Target, the archaeal DNA recombination and repair protein Rad51-like C-terminal domain-containing protein: MIRLALDKNPEQYSDENLSSIMKIIELNTLNSIMFSDPFLKTIFLNKLILKTNTPIFYLDFDLLYSGYVTSNIISLRNGVTLYRPTKDDWIKTLKTILLKLSENKSMLIMDSLNGLFNLHNEKKDAGRLINSYIMLLSCVAKMSNSCIVLSSITRKKNDEGWALSITGRHVIESNK

Starting nanobody, numbered sequentially along the chain: EVQLVESGGGLVQAGGSLRLSCVASGITLEDNLMAWYRQPPGNERDWVATILPKLILYADSVKGRFTVSRDNAKNTLYLQMNSLEPEDTATYYCWDLDNLIWGQGTLVTVSS

The predicted pose of the binder on its target:
């Protein structure tokens, strides 16, 4: 798993930096990208989509990207399948994604880890359960030479260097 | 209500074979994401295999030696374990991801 962090520095969103990040993403099965700003996250993910030629499965747990598509701020690229999972249909959606991701080289965008945790806010062991989803998706992605982009929202760094919410950091560290 | 019951564990010599069963009641397994996990003595649960209707995944440590299958008529998940090694010693658990239900486990001991 590769971990990247993007803050509000405009140079991090340049075409040059995007191209460098895209090369990293293409070489790695699981890519965790941490953002300090949810709107910059959405802009970055859209730029990534536009540079990608494979099918894309977009799991929109945060509903921000979907909102931009619905309001015509973003046009959905051909070959992108947008999912808006709910508590009631998440498992069915996961099973569909596992099958589709196994069939062809694709990109899976999980936007965001924070939203996925919110979907499981009533579960006693959400961290272990979410870790299981990521493990299965990674296994399947490896089989088809696909890649996964897992986005997350972080608070500003403090003296202790917090990069993610406590819950999101736990999931990433457990997968090491 | 909903239950998963594993069976078929026991003591076996290295190089031997066992078939584990997981019988479900209160649910139908046919379209569910089902998995086998194992917990070696003094260790955490490790993933072994996962089965969907059209997809089967194995951990690298068991690939080629273990086979998972599903018998929908008997509402039963199987794990065929061949070429067993002492490192395969563990309690084996069946898991239904759709319902988030674990079985009670069945102990497999592989002796040298």
């Amino acid at each position: 798993m590769i971990r990247l962090a993007l803050d509000k520095n405009p140079e991090q969103y340049s075409d040059e930096n995007l191209s460098s990040i895209m090369k990293i993403i293409e070489l790695n099965t699981l890519n965790s990208i941490m953002f300090s700003d949810p709107f910059l996250k959405t802009i970055f993910l859209n730029k990534l989509i536009l540079k990608t030629n494979t099918p894309i499965f977009y799991l929109d747990f945060d509903l921000l990207y979907s909102g931009y598509v619905t309001s015509n701020i973003i046009s959905l690229r051909n070959g992108v399948t947008l999912y808006r999972p709910t508590k009631d249909d998440w498992i069915k959606t996961l099973k569909t994604i596992l099958l589709k991701l196994s069939e062809n080289k694709s990109m899976l965008i999980m936007d965001s880890l924070n939203g996925l945790f919110n979907l499981h806010n009533e579960k006693k062991d959400a961290g272990r359960l979410i870790n299981s989803y990521i493990m299965l998706l990674s296994c399947v992605a490896k089989m088809s030479n696909s890649c996964i982009v897992l986005s997350s929202i972080t608070r500003k760094k403090n003296d202790e260097g917090w990069a993610l919410s406590i819950t999101g950091r736990h999931v990433i560290e457990s997968n090491k | 209500e909903v239950q998963l019951v594993e069976s078929g564990g026991g003591l076996v010599q290295a190089g031997g074979s066992l078939r584990l069963s997981c019988v479900a009641s209160g649910i139908t397994l046919e379209d569910n994401l089902m998995a086998w996990y194992r917990q070696p003595p003094g260790n955490e649960r490790d993933w072994v295999a996962t089965i969907l209707p059209k997809l089967i995944l194995y951990a690298d440590s068991v690939k080629g030696r273990f086979t998972v299958s599903r018998d929908n008529a008997k509402n039963t998940l199987y794990l065929q374990m061949n070429s067993l090694e002492p490192e395969d010693t563990a309690t084996y658990y069946c898991w239904d991801l759709d319902n988030l239900i674990w079985g009670q486990g069945t102990l497999v001991t592989v002796s040298s």

All structures and effects were computed, not measured, with each outcome drawn from a comparison of predicted interfaces.

## Variant 1: CDR2 and CDR3

T50→S/L55→F/D98→T seemed to diminish predicted affinity greatly relative to the starting design, the first incumbent. Binder T50 and L55 had rested against target L136 and L98 respectively, and binder D98 had formed a salt bridge with target K95. The variant could not be placed reliably on the target. Losing the charge pair may have contributed, but no substitution was tested separately.

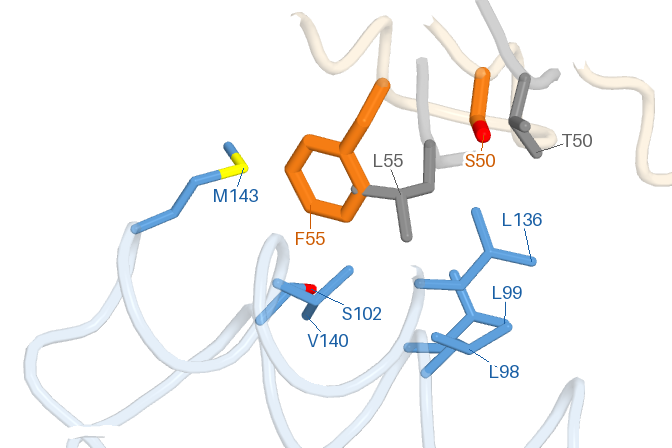
Binder L55→F and T50→S near target L98, L99, L136 and V140, with old side chains gray, new ones orange and target residues blue. In every panel, a dashed line is a polar contact in that particular model; the text goes by what most predictions agree on, which may be fewer bonds.

## Variant 2: across the loops

N32→K/L55→M/W95→I was predicted to hurt binding badly. In the incumbent, binder N32 only grazed target K95, binder L55 met target L98, and binder W95 lay against target L129 and S132. No dependable binding mode emerged, so the loss could not be traced to any one substitution.

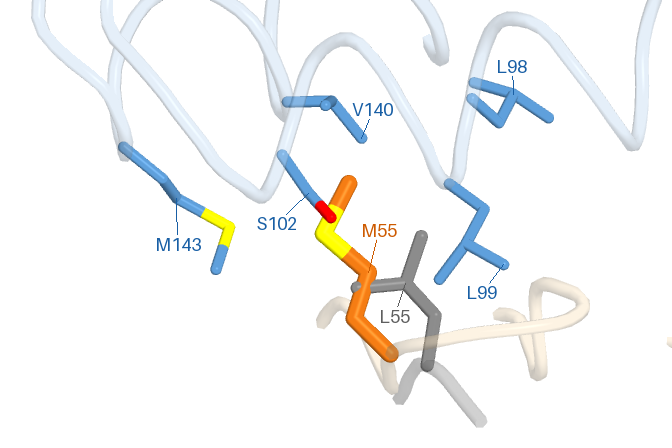
Binder L55→M, with the variant overlaid on the incumbent's pose, near target L98, L99, V140 and M143.

## Variant 3: three leucines

Against the target, the L33→M/L52→M/L100→Q variant was predicted to perform worse than the incumbent. Binder M33 kept target L136 but traded K95 for L98, while binder M52 left target K95 and L98 for L99. Binder Q100 replaced leucine's packing against target K123 and L129 with a contact to I91 and hydrogen bonds to K123 and Y133.

Binder Y37 also gained a hydrogen bond to the backbone of target S132, and binder D60 a salt bridge to target K142. The added polar contacts may not have repaid the loss of leucine packing.

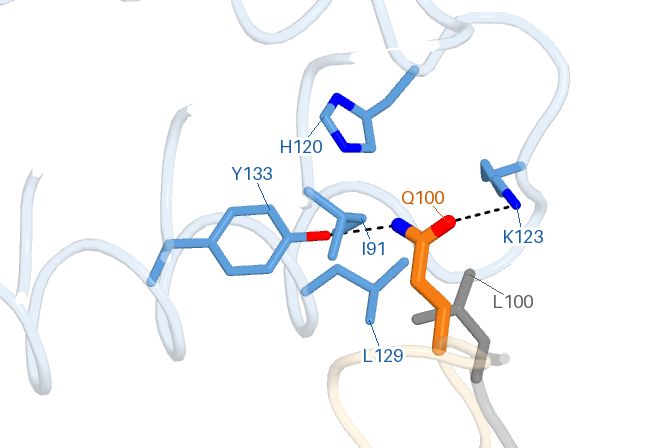
Binder L100→Q among target I91, K123, L129 and Y133.

## Variant 4: position 97

With L97→I on the binder, predicted binding was far below the incumbent's. This CDR3 leucine had touched target I91 and Y133, and the isoleucine version found no convincing pose. Isoleucine is equally large but branches closer to the backbone, which suggested that shape mattered here as well as hydrophobicity.

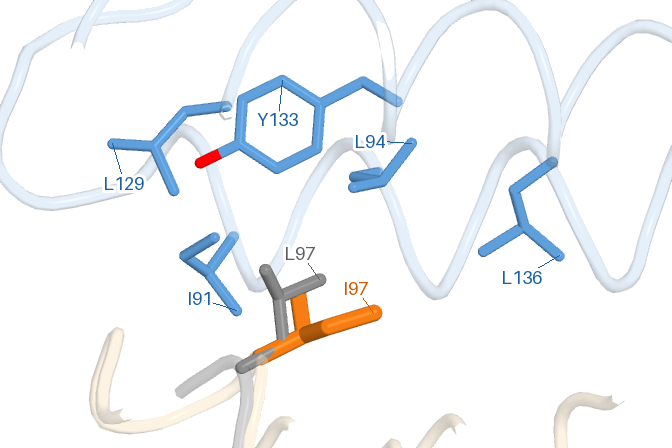
Binder L97→I near target I91, L94, L129 and Y133.

## Variant 5: position 33

The likely effect of L33→W, as modelled, was much weaker binding. The CDR1 leucine had contacted target K95 and L136, whereas tryptophan reached K95, L98 and L99, and the pose shifted. Binder D31 and L52 lost their contacts with target K95, and binder L55 came away from target L98. Framework Y37 and R45 picked up target S132 and R128 respectively. The bulky ring probably made room for itself at its neighbours' expense.

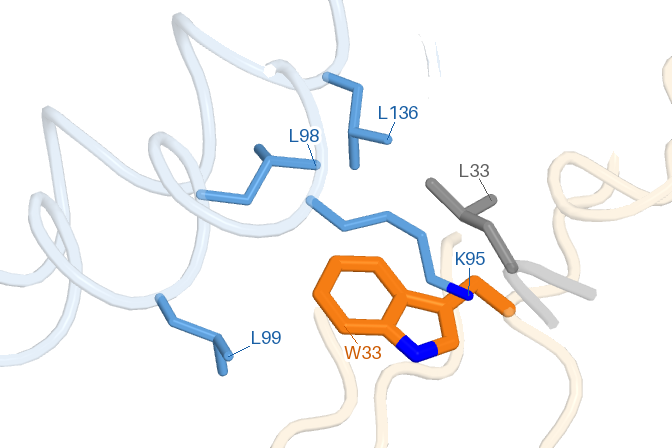
Binder L33→W beside target K95, L98, L99 and L136.

## Variant 6: position 55

For L55→I, computed binding deteriorated sharply relative to the incumbent. The CDR2 leucine had leaned on target L98, and its replacement left the nanobody without a trustworthy placement. As at position 97, merely moving a branch point appeared enough to spoil the fit.

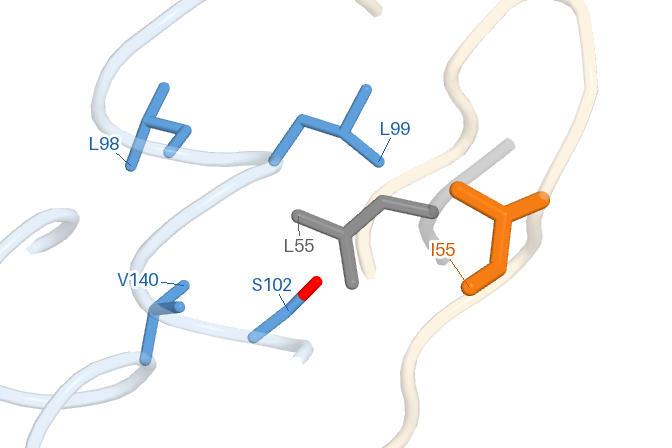
Binder L55→I near target L98, L99, S102 and V140.

## Variant 7: position 57

L57→F seemed to cut predicted affinity severely. Binder L57, in CDR2, had nestled against target C139, V140 and M143, a nonpolar stretch of helix. Phenylalanine suits that chemistry, but its rigid ring may have been too large. The modelled complex was too uncertain to confirm this.

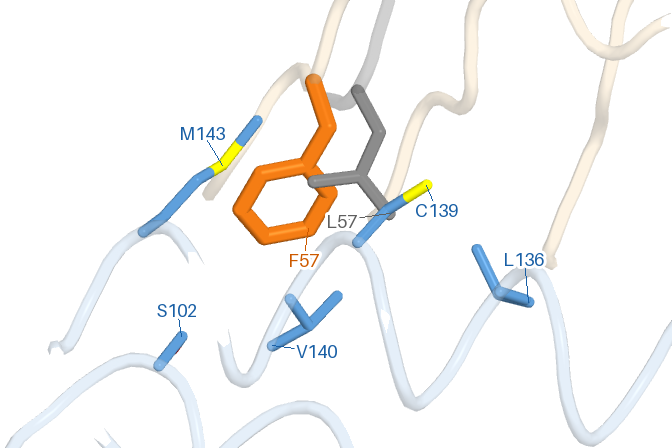
Binder L57→F facing target L136, C139, V140 and M143.

## Variant 8: position 50

T50→N appeared to do serious harm to predicted binding. Binder T50, in CDR2, had touched target L136, and no reliable pose remained with asparagine. Exchanging threonine's methyl-bearing side chain for an amide plausibly made a poorer partner for that leucine.

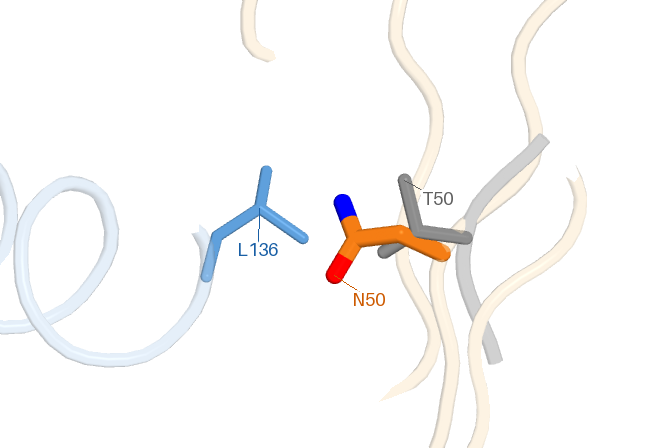
Binder T50→N next to target L136.

## Variant 9: position 95

The W95→D variant performed better than the incumbent in prediction and took its place. The CDR3 tryptophan had covered target L129 and S132, but aspartate made no persistent contact, and binder L33 also lost target L136. The contacts did not explain the gain. A negative charge near target R128 might have helped, although no salt bridge was seen.

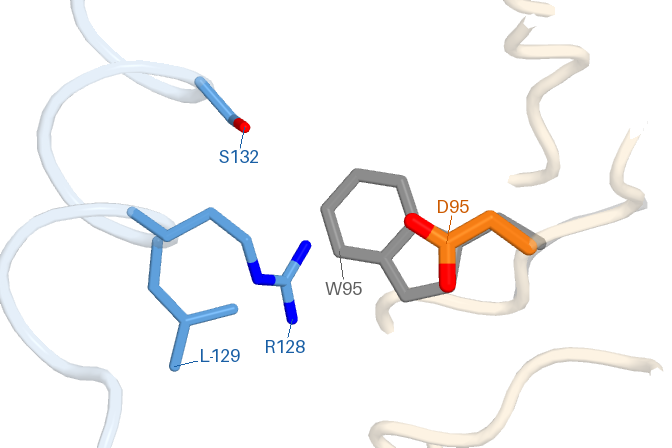
Binder W95→D near target R128, L129 and S132.

## Variant 10: CDR2 and CDR3

L55→H/D95→Y/L97→V on the binder sent predicted binding steeply down from the new incumbent. Binder L55 had contacted target L98 and S102, binder L97 had met target Y133, and binder D95 had no regular partner. The variant's placement was unresolved. A more polar residue at 55 and a shorter one at 97 could each have weakened the packing.

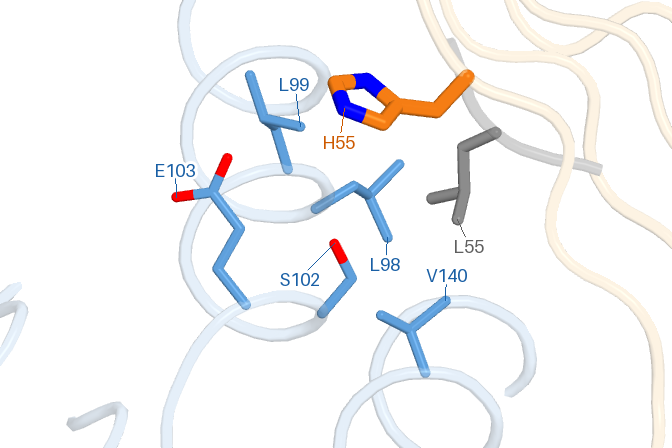
Binder L55→H near target L98, L99, S102 and E103.

## Variant 11: three leucines

The expected effect of L33→V/L57→F/L97→F was far weaker binding. Binder L33 had touched target K95, binder L57 target C139, V140 and M143, and binder L97 target Y133. No credible pose survived. L57→F had already been costly alone, so this result said little about the other two substitutions.

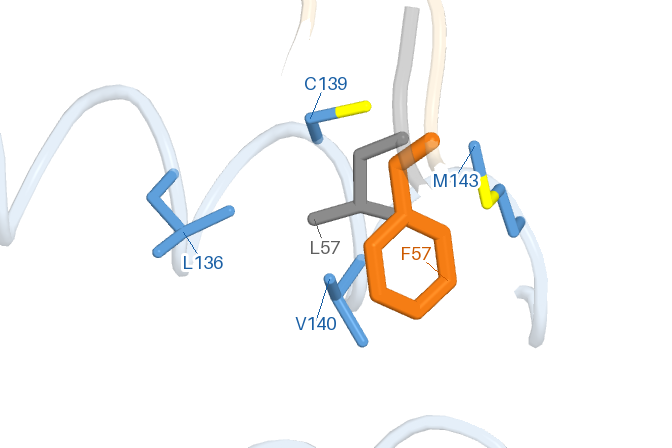
Binder L57→F beside target L136, C139, V140 and M143.

## Variant 12: positions 52, 58 and 95

With L52→Y/Y58→F/D95→E, modelled binding deteriorated greatly. Binder Y52 kept target K95 but exchanged L98 for L99, and binder F58 brushed target C139, where tyrosine had made no lasting contact. Binder E95, longer than the unpaired aspartate, formed a salt bridge with target R128.

Elsewhere, binder D98 gained packing against target K95, while binder L97 lost target Y133. The lost hydrophobic contacts may have outweighed the new charge pair.

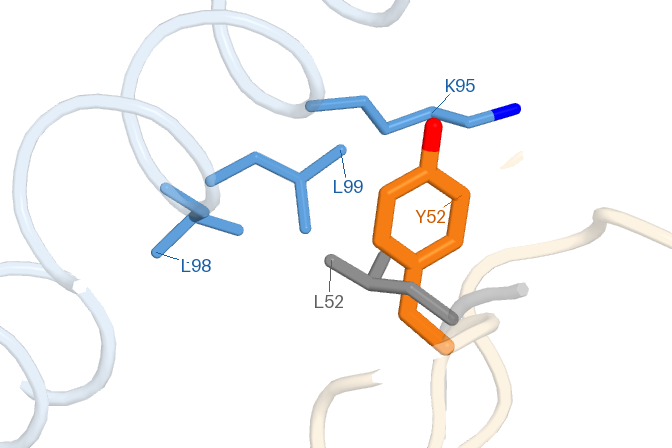
Binder L52→Y near target K95, L98 and L99.

## Variant 13: positions 54, 95 and 100

K54→R/D95→W/L100→D seemed to enhance predicted affinity, and all three substitutions were carried forward. Binder R54 touched target L99 as lysine had. The restored binder W95 again covered target L129 and S132, and binder L33 regained target L136. Binder D100 kept leucine's contact with target L129 but gave up K123.

In effect, the acid moved along CDR3, perhaps letting tryptophan packing coexist with a negative charge near target R128. No substitution could be credited alone.

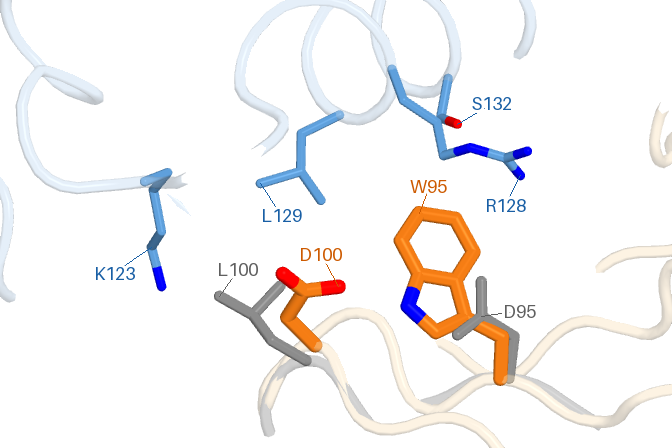
Binder L100→D and D95→W near target K123, R128, L129 and S132.

## Variant 14: position 53

P53→K was predicted to help binding, and this variant became the incumbent. Neither proline nor lysine held a steady contact with the target, but the surrounding contacts changed. Binder L33 gained target L98, and binder L52 and L55 took over target L99 from binder R54. Removing proline's backbone constraint may have let CDR2 settle its leucines more closely against the helix.

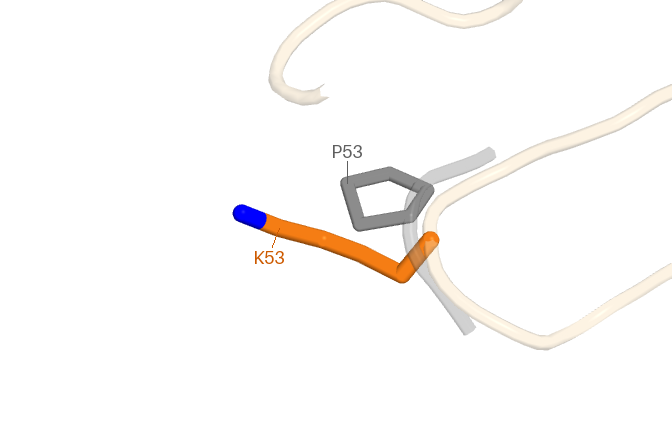
Binder P53→K, with no target residue near enough to be drawn.

## Variant 15: position 50

The T50→V variant was computed to perform worse than the incumbent. Valine touched target L136 as threonine had, but binder W47 lost that residue and binder L33 lost target L98. Valine and threonine are almost the same shape, so the hydroxyl may have helped to position neighbouring side chains. Taken with T50→N, this suggested a need for both threonine's shape and its mixed polarity.

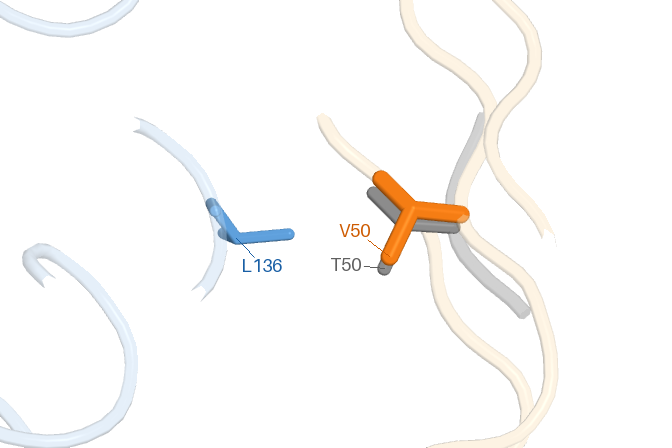
Binder T50→V next to target L136.

## Variant 16: position 31

D31→Q on the binder left predicted binding roughly flat, and the incumbent was kept. Both versions of this CDR1 residue made a backbone hydrogen bond to target K95, which probably explained why the side chain mattered little.

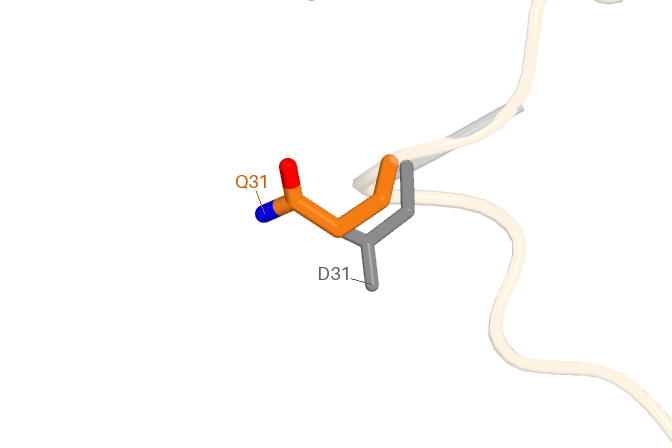
Binder D31→Q, with no target residue close enough to be shown.

## Variant 17: positions 50, 95 and 100

The predicted effect of T50→I/W95→T/D100→E was much weaker binding. In the incumbent, binder T50 met target L136 and binder W95 covered target L129 and S132. Binder D100 touched target L129 and by then also formed a salt bridge with R128. The variant could not be positioned with confidence. Isoleucine lacks the hydroxyl, as valine did, but the lost ring or the longer acid could also have contributed.

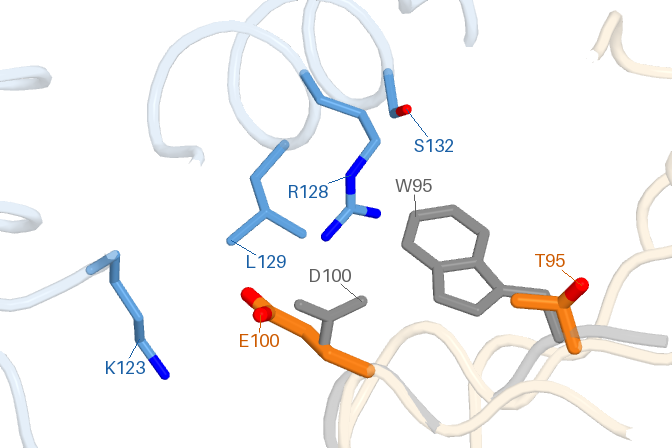
Binder D100→E and W95→T, with the variant overlaid on the incumbent's pose, near target K123, R128, L129 and S132.

## The resulting design

The best design overall was variant 14: EVQLVESGGGLVQAGGSLRLSCVASGITLEDNLMAWYRQPPGNERDWVATILKRLILYADSVKGRFTVSRDNAKNTLYLQMNSLEPEDTATYYCWDLDNDIWGQGTLVTVSS

It differed from the start by P53→K/K54→R/L100→D, with binder position 95 back at tryptophan. Its predicted binding was far better than the starting design's, and its interface was modelled with confidence.

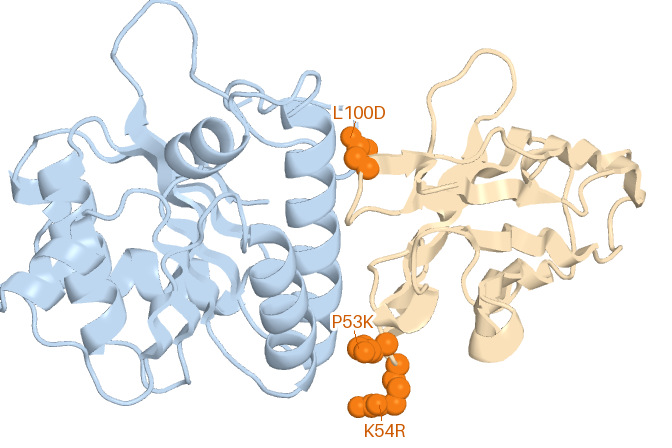
The whole final complex, with the target pale blue, the binder pale orange and the side chains of P53→K/K54→R/L100→D as orange spheres.

## What the predictions favored

The predictions favored closely fitted leucines against the target's helices. Binder L33, L52 and L55 gathered around target L98, binder L57 met target C139 and V140, and binder L97 met target Y133. Framework W47 covered target M135, L136 and C139, and threonine outperformed both asparagine and valine at binder position 50.

Polar contacts surrounded this core. Binder D98, D100 and E44 paired with target K95, R128 and R169 respectively, and binder Y37 hydrogen-bonded to target S132, though none of these was tested alone. Binder position 95 could carry tryptophan against target L129 and S132, but aspartate did better in the starting background. Binder position 31 tolerated glutamine, and lysine was preferred to proline at 53 despite making no steady contact.

The clearest things to avoid on the binder were isoleucine at 55 or 97, tryptophan at 33 and phenylalanine at 57. Every variant that replaced a leucine at 33, 52, 55, 57 or 97 was predicted to bind worse, even when it gained hydrogen bonds or salt bridges. The predictions favored keeping those leucines and T50, and varying the loop residues and charges around them.